# Changing a minibinder against a beta-galactosidase domain

The target is the C-terminal domain of a beta-galactosidase from Micromonosporaceae.

Target sequence: MSAGHGWYVGAGLDQTGVSWAVRQVLDRHRLTGPYPDVPDLETAVRVTPDGARLLFLLNHRAEPVEVTARGGGVDLLTGDRVEGGEPIRLPARGVMVLREDS

Starting binder: MDELERAADEVMDLLELSGFSDDFEEEAEDLRRAIREYKGDPDAKILFRNLLRAFRAVGEEALASQ

Structure prediction before any mutation:
């Protein structure tokens, strides 16, 4: 069913209108992030007015994803610390914001 | 539908109070617009809700740092 629809893609593809719209929200800060080889994991970095670095991780998949933290910080959604080298697990469609250690 | 739009408005107010840069507020405004255009999609609703939680946490962190 999904085979052969190259110019308009349906379920299971990363170019749905919704995914495209969400990616536009963070597009201006889309850099080669710490996880370039992880499909459908969008990363963005913002710096707050007081100089803190915030790493956003957006899992565009309908399945969980797990990556290894590149450095330490605090997960702003839970308040938990994350240490470099530890696993970060995002649920399906999950988002994390990590305040990175300096 | 209305839940997400209300949450987006609350997040925009929070980001204005926190004194975040115009770029960050612009990204939140783009999200509000996307929510209005794609309402009703269950997969999009989950992602939009989680993204709004992330922006809210950022705004709250910035206020706490002041």

Every structure and binding outcome described here is computed, not measured.

## Mutant 1

Q: Binder Asp30 grazes target Val25, while binder Asn50 hydrogen-bonds to the target's Arg93 backbone and rests against its Val95. What do Asp30Arg and Asn50Tyr do?

A: The mutant is predicted to bind more weakly than the starting design, which remains the incumbent, or best design so far. No reliable pose emerges. Tyrosine may be too large to reproduce asparagine's hydrogen bond, but either change could be responsible.

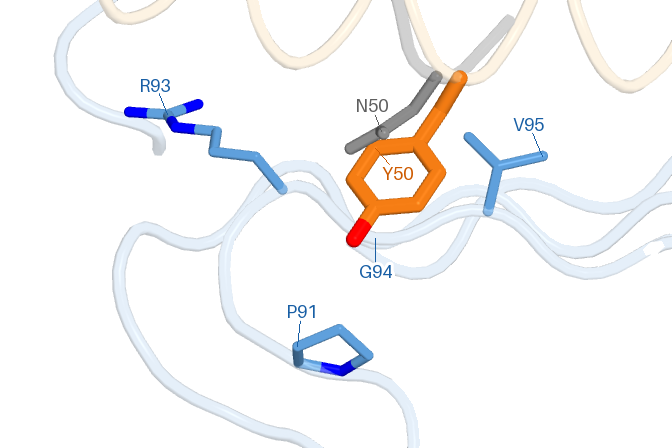
Asn50Tyr near target Arg93, Gly94 and Val95, with the old side chain gray, the new one orange and target residues blue. Dashes in these pictures mark polar contacts in a single prediction; only those that persist from model to model count as bonds in the text.

## Mutant 2

Q: Asn50Met replaces the same hydrogen-bonding asparagine, and Ala54Ile enlarges a helix 3 neighbor that brushes target Phe56, Leu77, Val95 and Val97. What follows?

A: Predicted binding is weaker, and the binder cannot be placed with confidence. Methionine lacks asparagine's amide, and isoleucine may crowd a space that suits alanine.

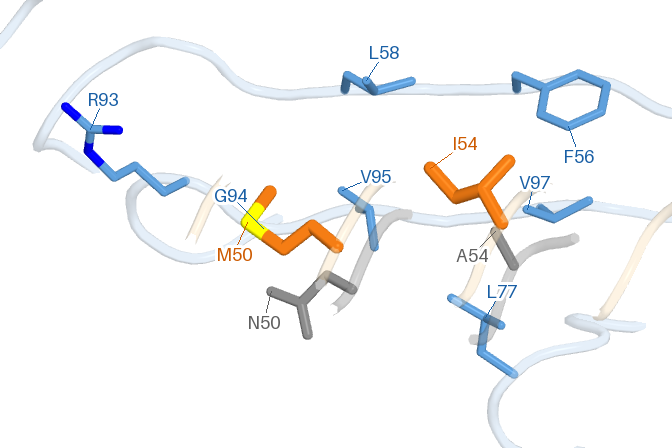
Ala54Ile and Asn50Met beside target Phe56, Leu77, Arg93, Val95 and Val97.

## Mutant 3

Q: The binder's loop residue Gly19 skims target Pro49, and its Leu47, in helix 3, lies against target Val22 and Arg93. How do Gly19Val and Leu47Thr fare?

A: This pair is predicted to bind more weakly, with no dependable pose. Valine could restrict the loop, while threonine offers less nonpolar surface than leucine.

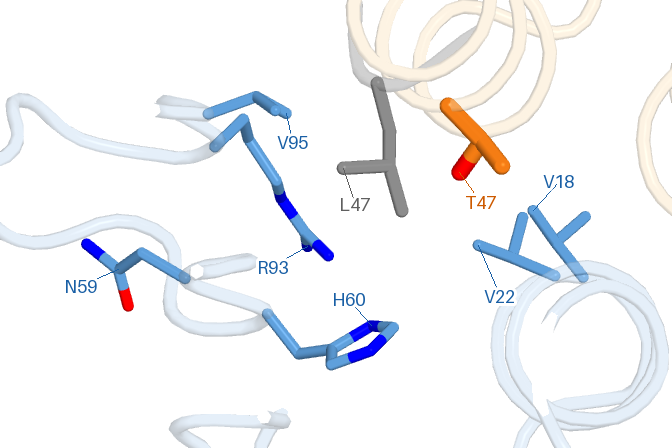
Leu47Thr laid onto the incumbent's pose, near target Val22, Arg93 and Val95.

## Mutant 4

Q: What if Glu26Gln neutralizes a helix 2 residue salt-bridged to target Arg28, while Leu47Asp replaces the leucine touching target Val22 and Arg93?

A: Weaker binding is predicted, and the new contacts are uncertain. Aspartate might seem a good partner for target Arg93, but burying a charge beside Val22 is probably costly. Losing the salt bridge may also matter.

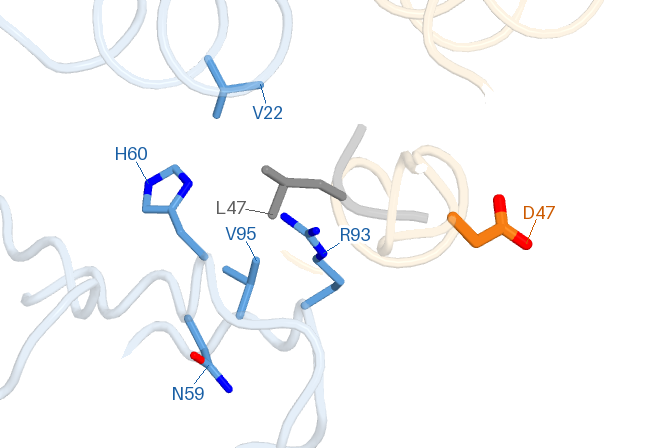
Leu47Asp overlaid on the incumbent's pose, near target Val22, His60 and Arg93.

## Mutant 5

Q: In helix 2, binder Glu27 touches target Val25, hydrogen-bonds to His29 and forms a salt bridge with Arg46. What comes of Glu27Ser together with Leu47Phe, at the position facing target Val22 and Arg93?

A: The mutant is predicted to bind much more tightly and becomes the incumbent, carrying both changes forward. Phe47 keeps leucine's partners and adds target Leu58, Asn59, His60 and Val95. Ser27 still touches target Val25 and hydrogen-bonds to its backbone and to Arg46. Elsewhere, binder Asp43 gains a hydrogen bond to target Gln15, and binder Phe55 meets target Leu26. The ring plausibly fills a pocket that leucine leaves partly empty, though serine may share the credit.

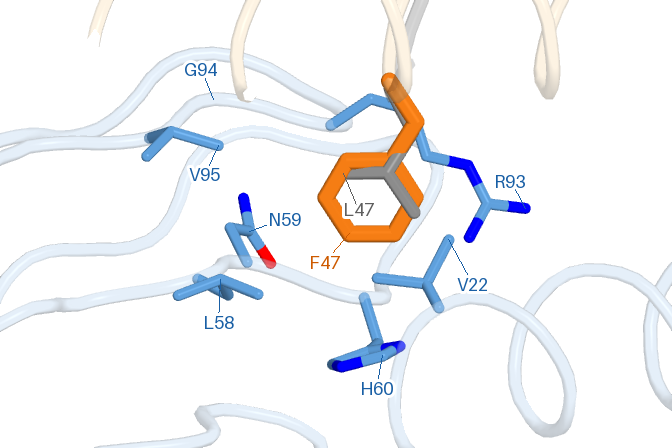
Leu47Phe among target Val22, Leu58, Asn59, His60, Arg93 and Val95.

## Mutant 6

Q: Binder Glu26 now only brushes target Arg28. Binder Glu61, in helix 3, touches target Leu76 and forms a salt bridge with Arg99. What about Glu26Asn with Glu61Met?

A: It is predicted to bind more weakly than the incumbent. Asn26 has no stable partner, and Met61 lies against target Leu54, Leu76 and Arg99. Other contacts shift, with binder Phe20 gaining target Arg46 and binder Phe24 losing target Arg46 and Phe56. The new packing may not repay these losses and the missing salt bridge.

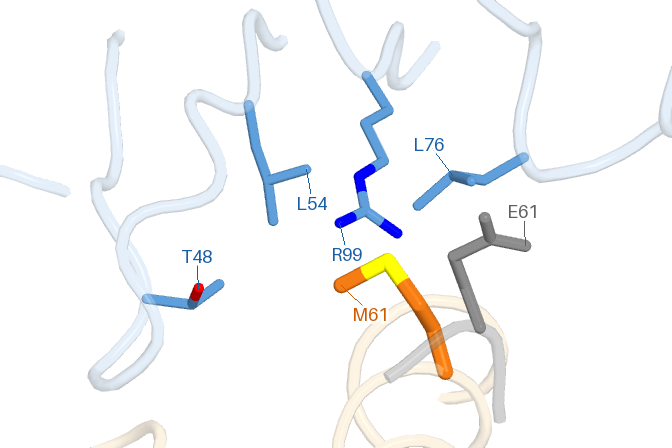
Glu61Met beside target Thr48, Leu54, Leu76 and Arg99.

## Mutant 7

Q: The binder's loop residue Phe20 rests on target Thr48 and Pro49. Its Asp43, in helix 3, hydrogen-bonds to target Gln15 and pairs with Arg93. What do Phe20Tyr and Asp43Phe bring?

A: Much weaker binding is predicted, without a trustworthy pose. Phenylalanine cannot make aspartate's polar bonds, and tyrosine's hydroxyl may fit poorly at the loop contact.

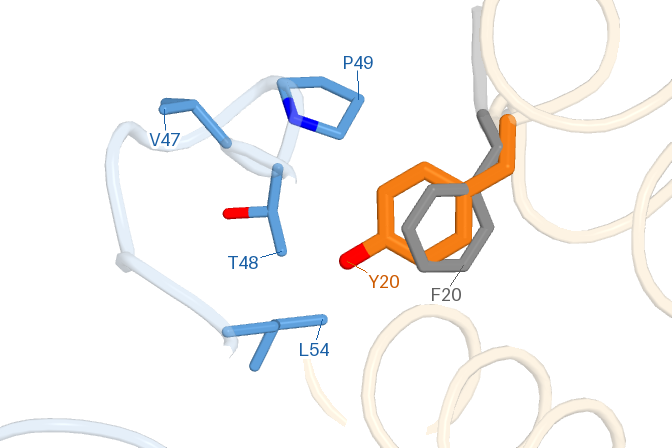
Phe20Tyr near target Val47, Thr48, Pro49 and Leu54.

## Mutant 8

Q: Phe47Tyr adds a hydroxyl to the ring lodged among target Val22, Leu58, His60 and their neighbors. Arg53His alters a helix 3 residue grazing target Leu77. What happens?

A: The mutant is predicted to bind far more weakly. His53 still grazes Leu77, but Tyr47 retains only target His60. Binder Ser27 loses its hydrogen bond to target Arg46, and binder Phe48 leaves target Val22. A pocket that tolerates the hydroxyl poorly seems the likeliest cause, although the changes are not separated.

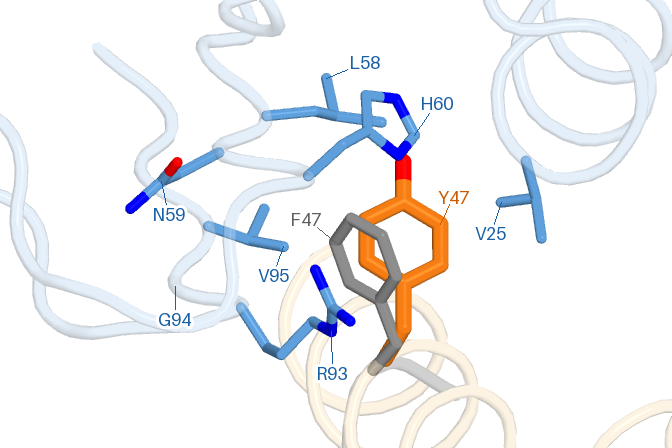
Phe47Tyr beside target Leu58, Asn59, His60 and Arg93.

## Mutant 9

Q: Binder Asp30, in helix 2, now forms a salt bridge with target Arg28, and binder Asn50 still bonds to the target's Arg93 backbone. How do Asp30Trp and Asn50Ile compare?

A: Predicted binding is much weaker, and the binder's placement is unresolved. Both changes swap a specific polar interaction for hydrophobic bulk, which probably cannot substitute for it.

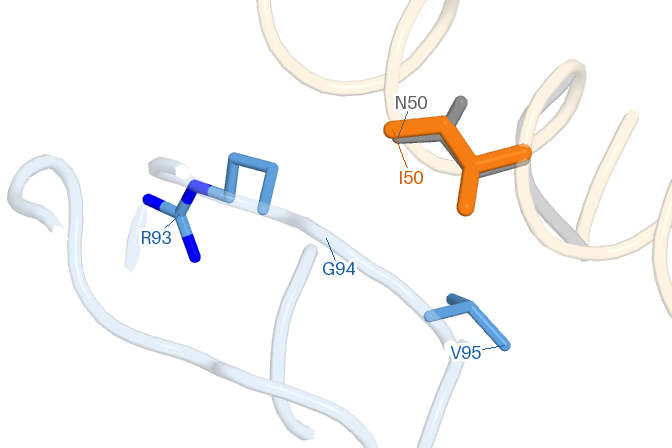
Asn50Ile laid onto the incumbent's pose, beside target Arg93, Gly94 and Val95.

## Mutant 10

Q: Phe20Arg replaces the ring on target Thr48 and Pro49, and Glu61Arg reverses the charge beside target Leu76 and Arg99. What is the result?

A: This mutant is predicted to bind far more weakly, and no convincing pose is found. Binder Arg61 would probably repel target Arg99, while Arg20 brings charge to a previously nonpolar contact.

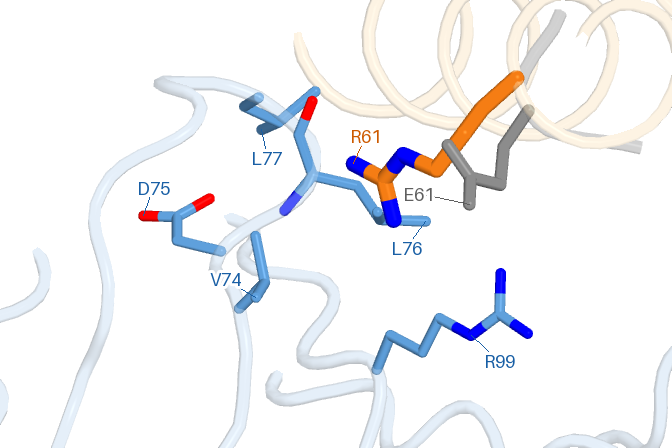
Glu61Arg overlaid on the incumbent's pose, near target Asp75, Leu76 and Arg99.

## Mutant 11

Q: Binder Ser27 hydrogen-bonds to target Val25 and Arg46, and binder Asp30 pairs with target Arg28. What do Ser27Met and Asp30Pro do?

A: The prediction is much weaker binding, with an uncertain pose. Neither new side chain can preserve those bonds, and proline may also distort helix 2.

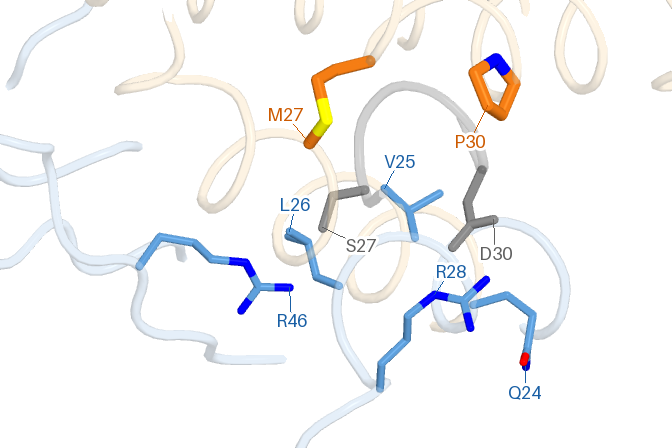
Ser27Met and Asp30Pro laid onto the incumbent's pose, near target Val25, Arg28 and Arg46.

## Mutant 12

Q: Binder Glu16, in helix 1, has no lasting target contact, while binder Glu61 touches target Leu76 and pairs with Arg99. How do Glu16Arg and Glu61Phe fare?

A: The mutant is predicted to bind more tightly, and both changes enter the incumbent. Arg16 likewise finds no steady partner, but Phe61 nestles against target Thr48, Ala52, Leu54, Leu76 and Arg99. Binder Tyr38 gains a hydrogen bond to the target's Gly17 backbone, while binder Asp43 loses its bond to target Gln15. The contacts point to Phe61, whose broad ring may repay the lost salt bridge better than methionine does.

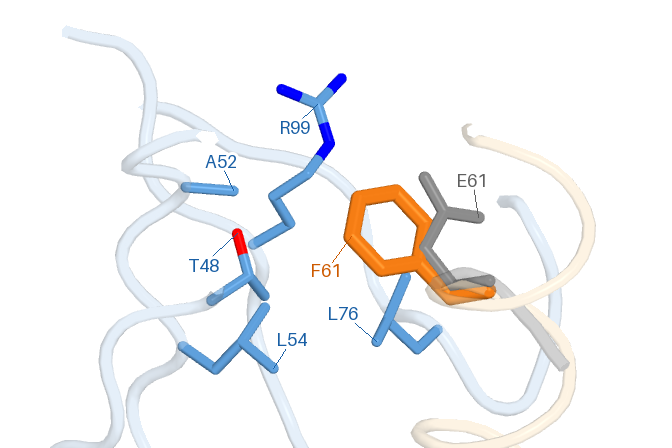
Glu61Phe among target Thr48, Ala52, Leu54, Leu76 and Arg99.

## Mutant 13

Q: Binder Phe47 fills the pocket around target Val22 and Leu58, and binder Phe61 covers the patch around target Leu54 and Leu76. What follows from Phe47Leu and Phe61Leu?

A: Binding is predicted to weaken. Leu47 reaches only target Val22 and Arg93, and Leu61 only target Leu76. Being hydrophobic appears insufficient without the rings' size and shape.

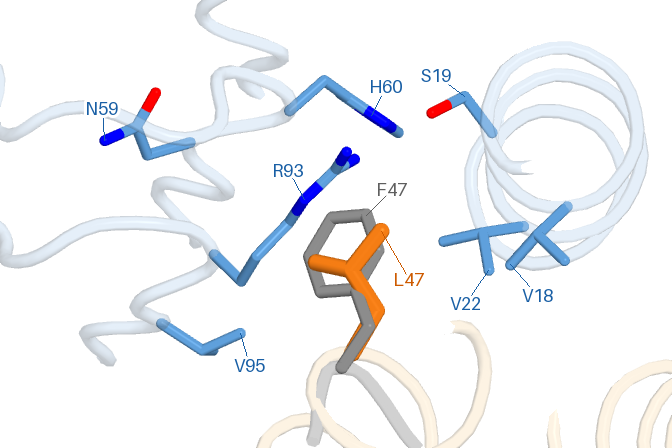
Phe47Leu near target Val22, Asn59, His60 and Arg93.

## Mutant 14

Q: What if Phe47Leu, in that same pocket, accompanies Phe24Tyr, which alters a helix 2 ring lying on target Arg46 and Phe56?

A: The pair is predicted to bind much more weakly. Tyr24 makes no persistent contact, Leu47 touches just target Val18 and Arg93, and binder Ser27 loses its bond to the target's Val25 backbone. The hydroxyl may unseat helix 2, compounding the poorer pocket filling.

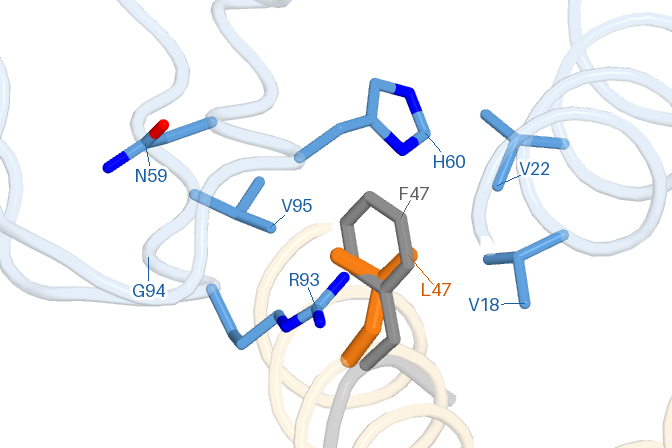
Phe47Leu beside target Val18, Val22, Arg93 and Val95.

## Mutant 15

Q: Binder Phe20 sits on target Thr48 and Pro49, and binder Asp43 now only skims target Arg93. What do Phe20Met and Asp43Gln bring?

A: Tighter binding is predicted, making this mutant the incumbent. Met20 keeps only target Thr48, Gln43 still skims Arg93, and binder Tyr38 loses its hydrogen bond to target Gly17. These contacts do not explain the gain.

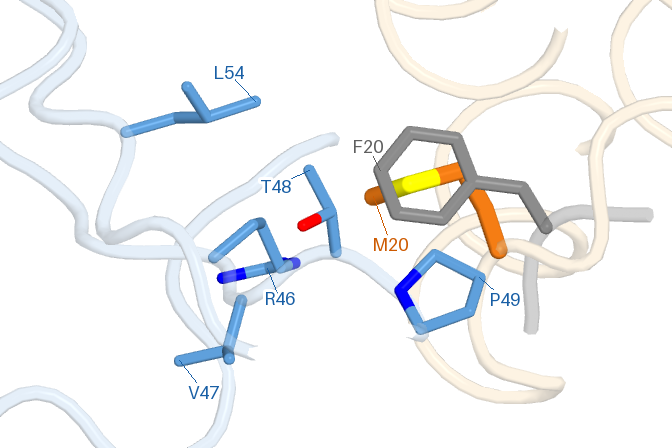
Phe20Met near target Arg46, Thr48 and Pro49.

## Mutant 16

Q: Gln43Glu adds charge to the residue skimming target Arg93, and Phe61Glu replaces the ring spanning target Thr48, Ala52, Leu54, Leu76 and Arg99. What happens?

A: The mutant is predicted to bind more weakly, so the incumbent stays. Glu43 forms no salt bridge. Glu61 regains the one with target Arg99 but otherwise touches only Leu76, suggesting that aromatic packing is worth more here than the charge pair.

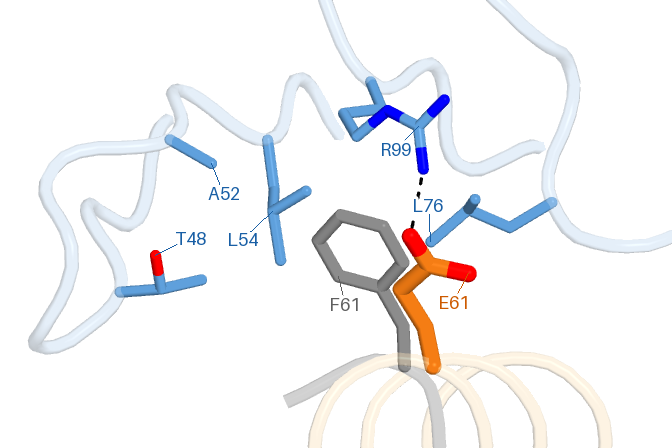
Phe61Glu beside target Thr48, Ala52, Leu54, Leu76 and Arg99.

## What the target wants

The best design overall is mutant 15, predicted to bind much more tightly than the start, with a confidently modelled interface. It carries Glu16Arg, Phe20Met, Glu27Ser, Asp43Gln, Leu47Phe and Glu61Phe.

Final binder: MDELERAADEVMDLLRLSGMSDDFEESAEDLRRAIREYKGDPQAKIFFRNLLRAFRAVGEFALASQ

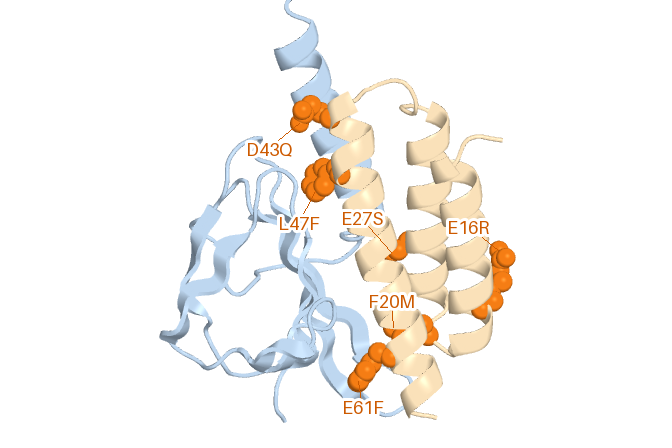
The final complex, with the target pale blue, the binder pale orange and side chains that differ from the start as orange spheres.

The predictions favor phenylalanine at two binder positions on helix 3: 47, in the pocket by target Val22, Leu58 and Val95, and 61, on the patch by target Leu54 and Leu76. Between them, binder Phe48, Leu51, Phe55 and Val58 extend the nonpolar face, joined by Phe24 from helix 2.

They also favor short polar side chains on the binder: Ser27 for target Val25 and Arg46, Asp30 for target Arg28, and Asn50 for the target's Arg93 backbone. Binder Met20 and Gln43 are favored together, for unclear reasons.

Because changes come in pairs, individual blame remains uncertain. Still, the predictions disfavor mutants with tyrosine at binder positions 20, 24 or 47, smaller residues at 47, bulky hydrophobic ones at 50, arginine at 20 or 61, or proline at 30.